# Side-chain changes in a minibinder against a DUF6314 protein

The target is the DUF6314 domain-containing protein from *Chishuiella changwenlii*.

Target sequence: MYTNKPILSFLLGDWTIYREIYSDELLSGQAEGYVTFEESESNSLSYTEKGETYFFDIKKLIPFQKKFLYEFSLDTLTVYFADGVDNGKIYQHYALEDFQNKKVESSEKHFCGNDIYQSYYVIKSDEEFFMKTIINGPKKNFIIDTLFEKVI

Starting binder sequence: MPEYQIETAEDAKDVIYQALKLLRSFAISSGEQTASSNASELLDALDNLPDDSERVRRLIRRTLRNIYRFARRYPDFASDPDLQALLRALRRAA

Backbone model:
Amino acid sequence: MYTNKPILSFLLGDWTIYREIYSDELLSGQAEGYVTFEESESNSLSYTEKGETYFFDIKKLIPFQKKFLYEFSLDTLTVYFADGVDNGKIYQHYALEDFQNKKVESSEKHFCGNDIYQSYYVIKSDEEFFMKTIINGPKKNFIIDTLFEKVI
Amino acid sequence: MPEYQIETAEDAKDVIYQALKLLRSFAISSGEQTASSNASELLDALDNLPDDSERVRRLIRRTLRNIYRFARRYPDFASDPDLQALLRALRRAA
Repeated sequence: MYTNKPILSFLLGDWTIYREIYSDELLSGQAEGYVTFEESESNSLSYTEKGETYFFDIKKLIPFQKKFLYEFSLDTLTVYFADGVDNGKIYQHYALEDFQNKKVESSEKHFCGNDIYQSYYVIKSDEEFFMKTIINGPKKNFIIDTLFEKVI
Repeated sequence: MPEYQIETAEDAKDVIYQALKLLRSFAISSGEQTASSNASELLDALDNLPDDSERVRRLIRRTLRNIYRFARRYPDFASDPDLQALLRALRRAA
């Protein structure tokens, strides 16, 4: 049933973001920005984020841009890097059945060197969702919390 | 803009530390996971680094390689004044 992708319709459009970055459980940075999901061919969304992150320990405001491709199949969502060094590689993979419960967790871990990436979405309302990325390395751990609010 | 001097192993470790923290912050902000992971690995190597001058120079060279690789794709990082001051010191000590 190809019309049963409510998460695609939910994501489509413009969002503001607020982001917190934790390093070993201590708040190390905060960001503000914008995200746009735009339709593309093959049942996909182009994700573009732009903003600025302030890192407390270096006292520096760092602008950022990042692109992903969200590709929806019958039962999965695959997120690909769409810019940067890893362009074209898979970042995250999710089972779509979990979106029915308004909480979507990564169905598998992504490995980058010795670091393990896990992420999940929590849908708060029709206009708000939360994304948490957990990065576990041998001696360093990061958590990236992003709050998305719909721009109407 | 500060100028950094590397006259001791401790000076070198401080400059390496600041350069790697800057690199990792830009990498995290830009969602560059490989660059971030590599910066963390080098920071760990720095924590365990003996005061041997050849091992210090080897870590400087590894740090410079990672900085240049990232900077080729990220002009805001490449042109950052703090980075440029750190690079001048690291290149002299390499």

All structures and outcomes here come from computational predictions of the interface rather than from measurements.

## Round 1: Ile28Met

Ile28Met, in the binder's first helix, is strongly disfavored by the calculation. Ile28 rests against target Ile21, Phe55 and Phe142, a hydrophobic patch that may suit its compact, branched shape. The methionine variant cannot be placed reliably, so its contacts are unknown. The starting sequence remains the working design.

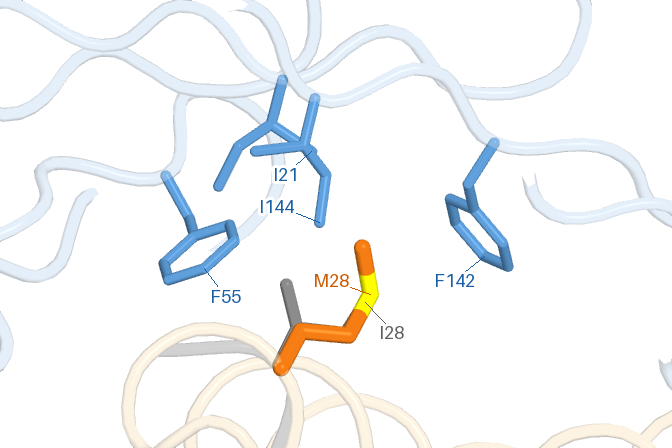
Ile28Met overlaid on the earlier pose, with the old side chain gray, the new one orange, and target Ile21, Phe55 and Phe142 blue. Each close-up shows one of several predicted models, with close polar atoms joined by dashes; only those that persist from model to model count as bonds in the text.

## Round 2: Gly31His

The loop change Gly31His is favored and enters the working design. Glycine only grazes target Lys66, whereas histidine lies against target Lys66 and Phe68 and hydrogen-bonds to Glu49, probably filling unused space. The backbone of binder Ser30 also gains a hydrogen bond to target Lys66, while binder Ser29 loses contact with target Ile62.

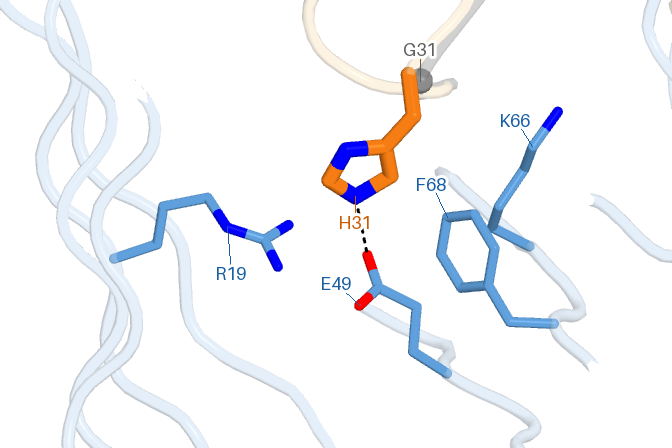
Gly31His with target Arg19, Glu49, Lys66 and Phe68.

## Round 3: Ser29Ala

Ser29Ala, in helix 1, is favored by the calculation and kept. Alanine gives up a hydrogen bond to target Thr53, retains Phe55 and adds Phe64. These aromatic neighbors may prefer a small nonpolar group to a hydroxyl. Meanwhile, the salt bridge to target Lys139 passes from binder Asp44 to Asp47.

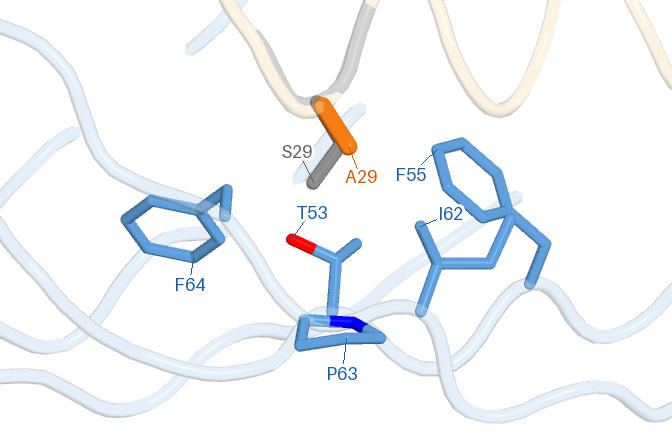
Ser29Ala with target Thr53, Phe55 and Phe64.

## Round 4: Ser25Ala and Ser37His

Together, Ser25Ala and Ser37His are favored, and both carry forward. Ala25 meets target Phe55 as serine does, but with a less polar surface. In helix 2, His37 preserves a hydrogen bond to target Asp115 and adds packing against it. Either change could explain the gain, which comes despite the loss of binder Asp47's salt bridge.

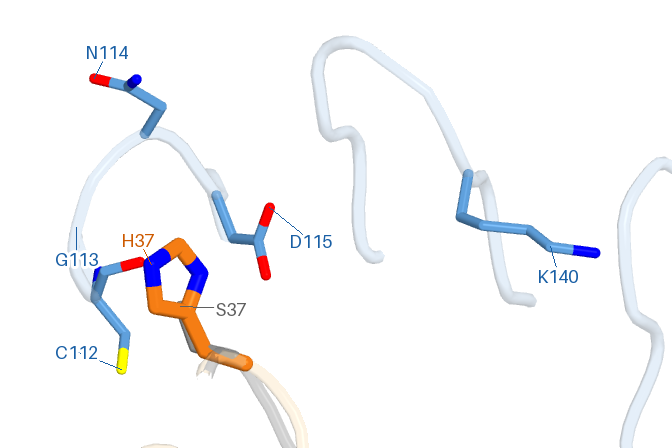
Ser37His with target Cys112, Asp115 and Lys140.

## Round 5: Phe26Tyr

Phe26Tyr makes little difference to the calculation. Either ring leans from helix 1 onto target Ile62, and the added hydroxyl finds no partner. The working design keeps phenylalanine.

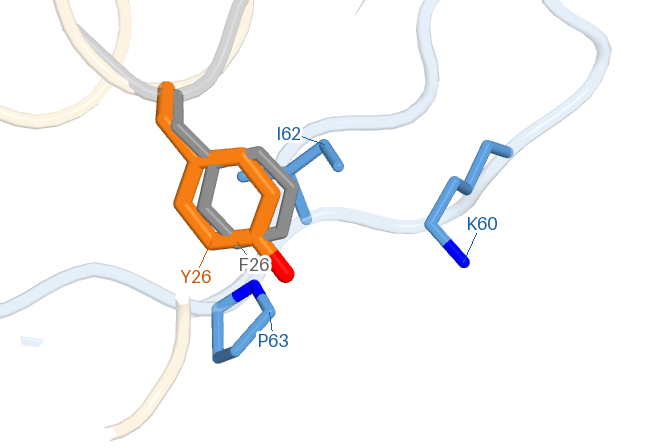
Phe26Tyr with target Lys60, Ile62 and Pro63.

## Round 6: Leu22Gln, Phe26Glu, Ile28Leu and Arg73Lys

The combination of Leu22Gln, Phe26Glu, Ile28Leu and Arg73Lys is strongly disfavored and dropped. Leu28 retains target Phe142 but loses Ile21 and Phe55. The other changed positions keep their partners, although Glu26 now sets a charge against nonpolar target Ile62. Poorer hydrophobic packing is a plausible cause, but no single change can be blamed.

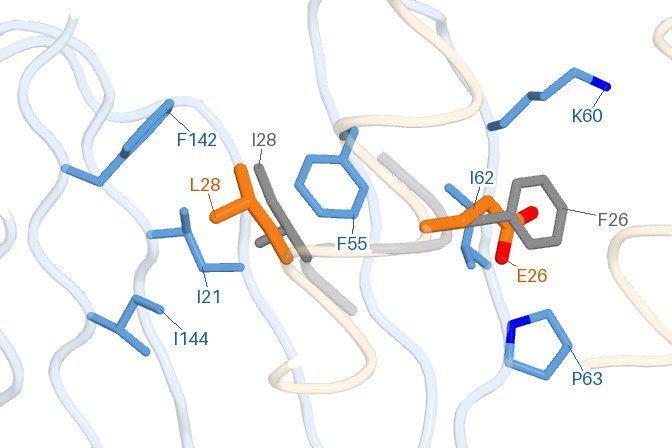
Ile28Leu and Phe26Glu with target Ile21, Phe55, Ile62 and Phe142.

## Round 7: Gln33Pro

With Gln33Pro, in helix 2, the result is essentially unchanged. Proline still meets target Phe81, Cys112 and Tyr117, but loses Tyr91 and a hydrogen bond to His110, suggesting that those interactions are dispensable. Glutamine stays.

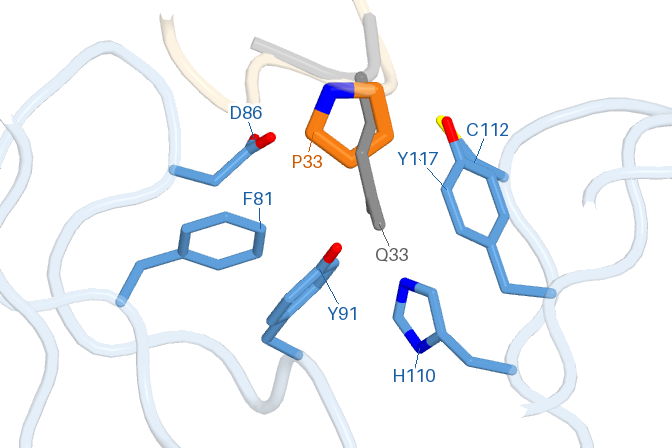
Gln33Pro with target Phe81, Tyr91, His110, Cys112 and Tyr117.

## Round 8: Leu22Asn and Asp76Val

Pairing Leu22Asn with Asp76Val is disfavored, so neither is kept. Asn22 replaces packing against target Lys60 with a hydrogen bond, which may poorly repay the lost nonpolar contact. In helix 4, Val76 touches target Pro63 as aspartate does. Binder Gln33 also loses target Phe81 and Tyr91, leaving the cause unresolved.

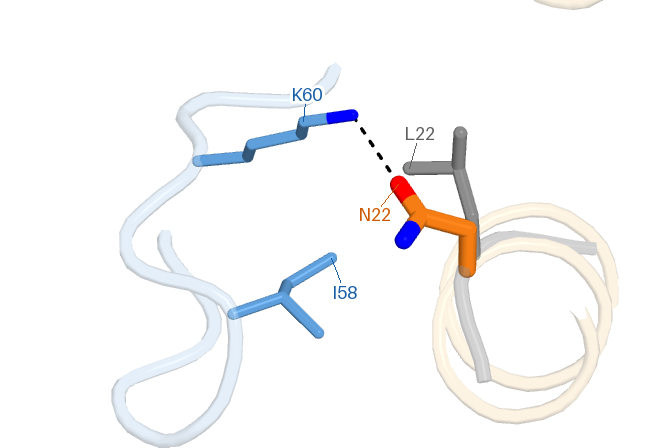
Leu22Asn with target Ile58 and Lys60.

## Round 9: Arg24Val, Asp44Gly, Arg73Gln and Asp80Phe

Arg24Val, Asp44Gly, Arg73Gln and Asp80Phe give a variant that the calculation disfavors. Val24 still meets target Phe142, but Gly44 nearly loses target Lys139, and Gln73 only brushes target Gly84 and Val85. Phe80 contacts target Lys60 without the former salt bridge. Several small losses may add up here, and the working design stands.

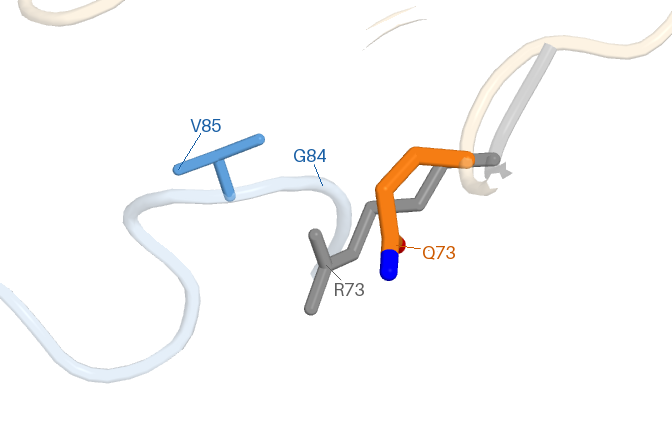
Arg73Gln with target Gly84 and Val85.

## Round 10: Arg24Tyr, Phe26Asn, Ile28Tyr and Tyr74His

As a set, Arg24Tyr, Phe26Asn, Ile28Tyr and Tyr74His are strongly disfavored and discarded. Positions 24 and 26 keep their partners, while His74 loses an already faint contact. Tyr28 reaches further than isoleucine, adding target Ile135 and Ile144, yet binder Glu32 and His37 lose their hydrogen bonds to target Val85 and Asp115. The larger ring may unsettle the binder's fit, or polar Asn26 may suit target Ile62 poorly.

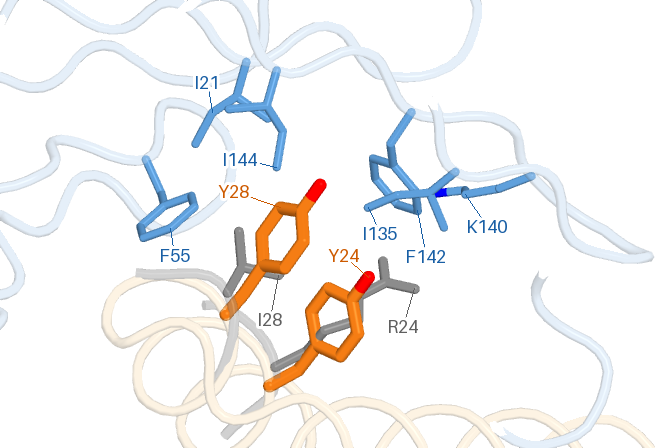
Ile28Tyr and Arg24Tyr with target Ile21, Phe55, Ile135, Phe142 and Ile144.

## Round 11: Lys21Val, Ala29Met, Gln33Trp and Asp44Trp

Introducing Lys21Val, Ala29Met, Gln33Trp and Asp44Trp is disfavored, and none is retained. Val21 forfeits the salt bridge to target Asp57, while Trp44 stays against target Lys139. Met29 spreads onto target Ile21, and Trp33 onto target Ile135 and Ile144. However, binder Ile28 loses target Ile21 and Phe55, and binder His31 loses its hydrogen bond. The added bulk may displace existing contacts.

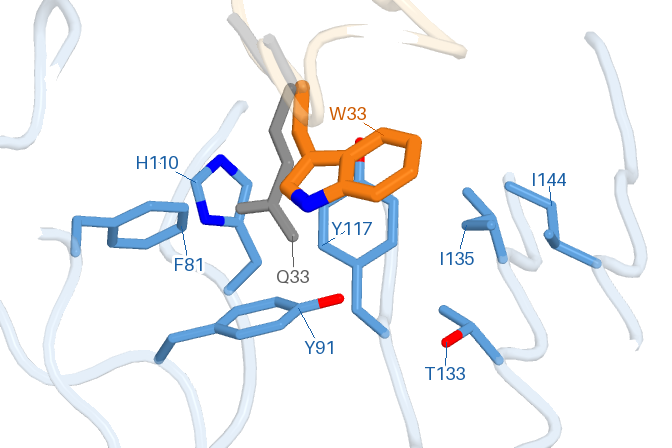
Gln33Trp with target Tyr91, His110, Tyr117, Ile135 and Ile144.

## Round 12: Phe26Trp, His31Val, Gln33Phe and Asp82Glu

Phe26Trp, His31Val, Gln33Phe and Asp82Glu together come out about level with the working design and are not adopted. Val31 keeps target Lys66 but loses Glu49 and Phe68. Trp26 adds target Pro63, Phe33 reaches target Ile135, and Glu82 preserves the salt bridge to target Lys60. Gains may offset losses, or each change may matter little.

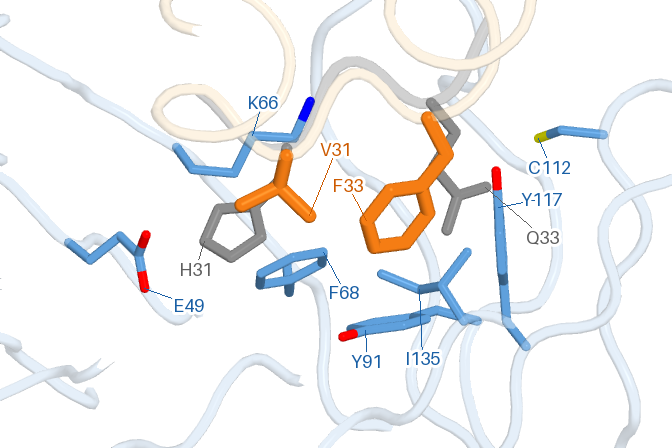
Gln33Phe and His31Val with target Glu49, Lys66, Phe68, Tyr117 and Ile135.

## Round 13: Arg24Gln

Arg24Gln is neither favored nor disfavored. Arginine lies against target Phe142, while glutamine merely skims it and Lys140, so this helix 1 contact appears to contribute little overall. Arginine remains.

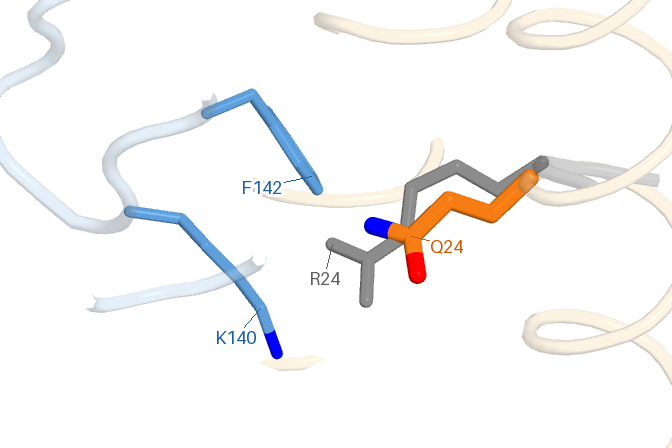
Arg24Gln with target Lys140 and Phe142.

## Round 14: Ala25Lys and Asp80Leu

Ala25Lys with Asp80Leu is heavily disfavored and set aside. No reliable placement emerges, so any explanation rests on the old contacts. Lysine may be too large and polar where Ala25 meets target Phe55, and leucine cannot reproduce Asp80's salt bridge to target Lys60.

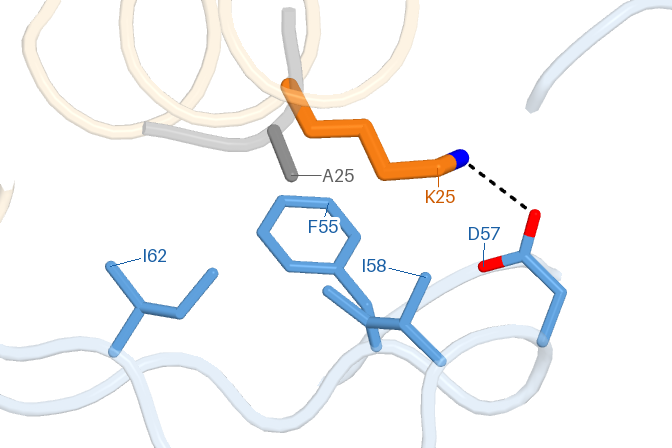
Ala25Lys with target Phe55, Asp57, Ile58 and Ile62.

## Round 15: Ser30Asn, Thr34Glu, Ser36Ile and Arg69Ala

Ser30Asn, Thr34Glu, Ser36Ile and Arg69Ala are jointly favored and join the working design. The old side chains make little or no target contact. Asn30 now lies against target Phe64 and hydrogen-bonds to the Gln65 backbone. In helix 2, Glu34 meets target Phe111 and Ile36 meets target Phe142, while Ala69 in helix 3 has no steady partner. Broader coverage of aromatic surface probably helps, though no individual change can take the credit.

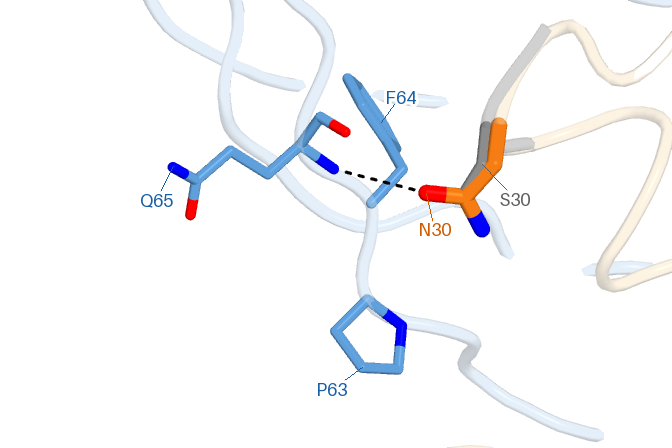
Ser30Asn with target Pro63, Phe64 and Gln65.

## What the predictions favor

The best design combines Ser25Ala, Ser29Ala, Ser30Asn, Gly31His, Thr34Glu, Ser36Ile, Ser37His and Arg69Ala. It is strongly favored over the start, and its interface is confidently predicted.

Final binder sequence: MPEYQIETAEDAKDVIYQALKLLRAFAIANHEQEAIHNASELLDALDNLPDDSERVRRLIRRTLRNIYAFARRYPDFASDPDLQALLRALRRAA

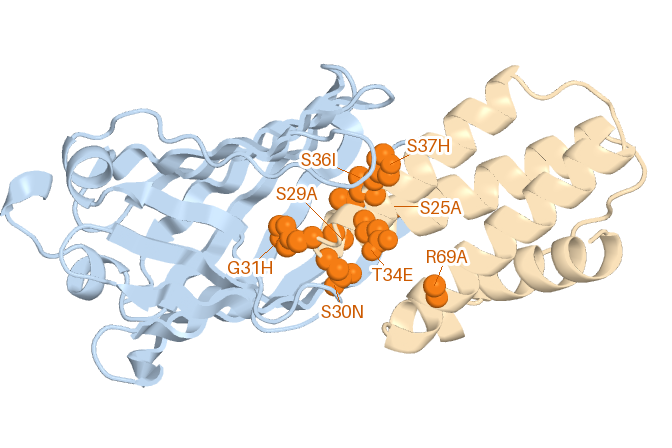
The final complex, with the target pale blue, the binder pale orange and the changed side chains as orange spheres.

The predictions favor a close fit around target Phe55, with isoleucine at binder position 28 and alanines at 25 and 29, although Ala25 is supported only alongside His37. They also favor histidine over glycine at 31, facing target Glu49, Lys66 and Phe68. Binder Asn30, Glu34 and Ile36 extend the interface as a group, and His37 engages target Asp115.

Around this core, the best design keeps an aromatic residue at 26 against target Ile62, Lys21 opposite target Asp57, and Leu22, Asp80 and Asp82 around target Lys60. Binder positions 24 and 33 tolerate some variation.

The clearest change to avoid is methionine at 28. On the less direct evidence of combined changes, the predictions also discourage leucine or tyrosine there, long side chains at 25 or 29, polar nonaromatic residues at 22 or 26, and removal of the charges at 21 or 80. Added contacts seem to help most when the packing of binder Ile28 and the nearby hydrogen bonds of the 31–37 segment are preserved.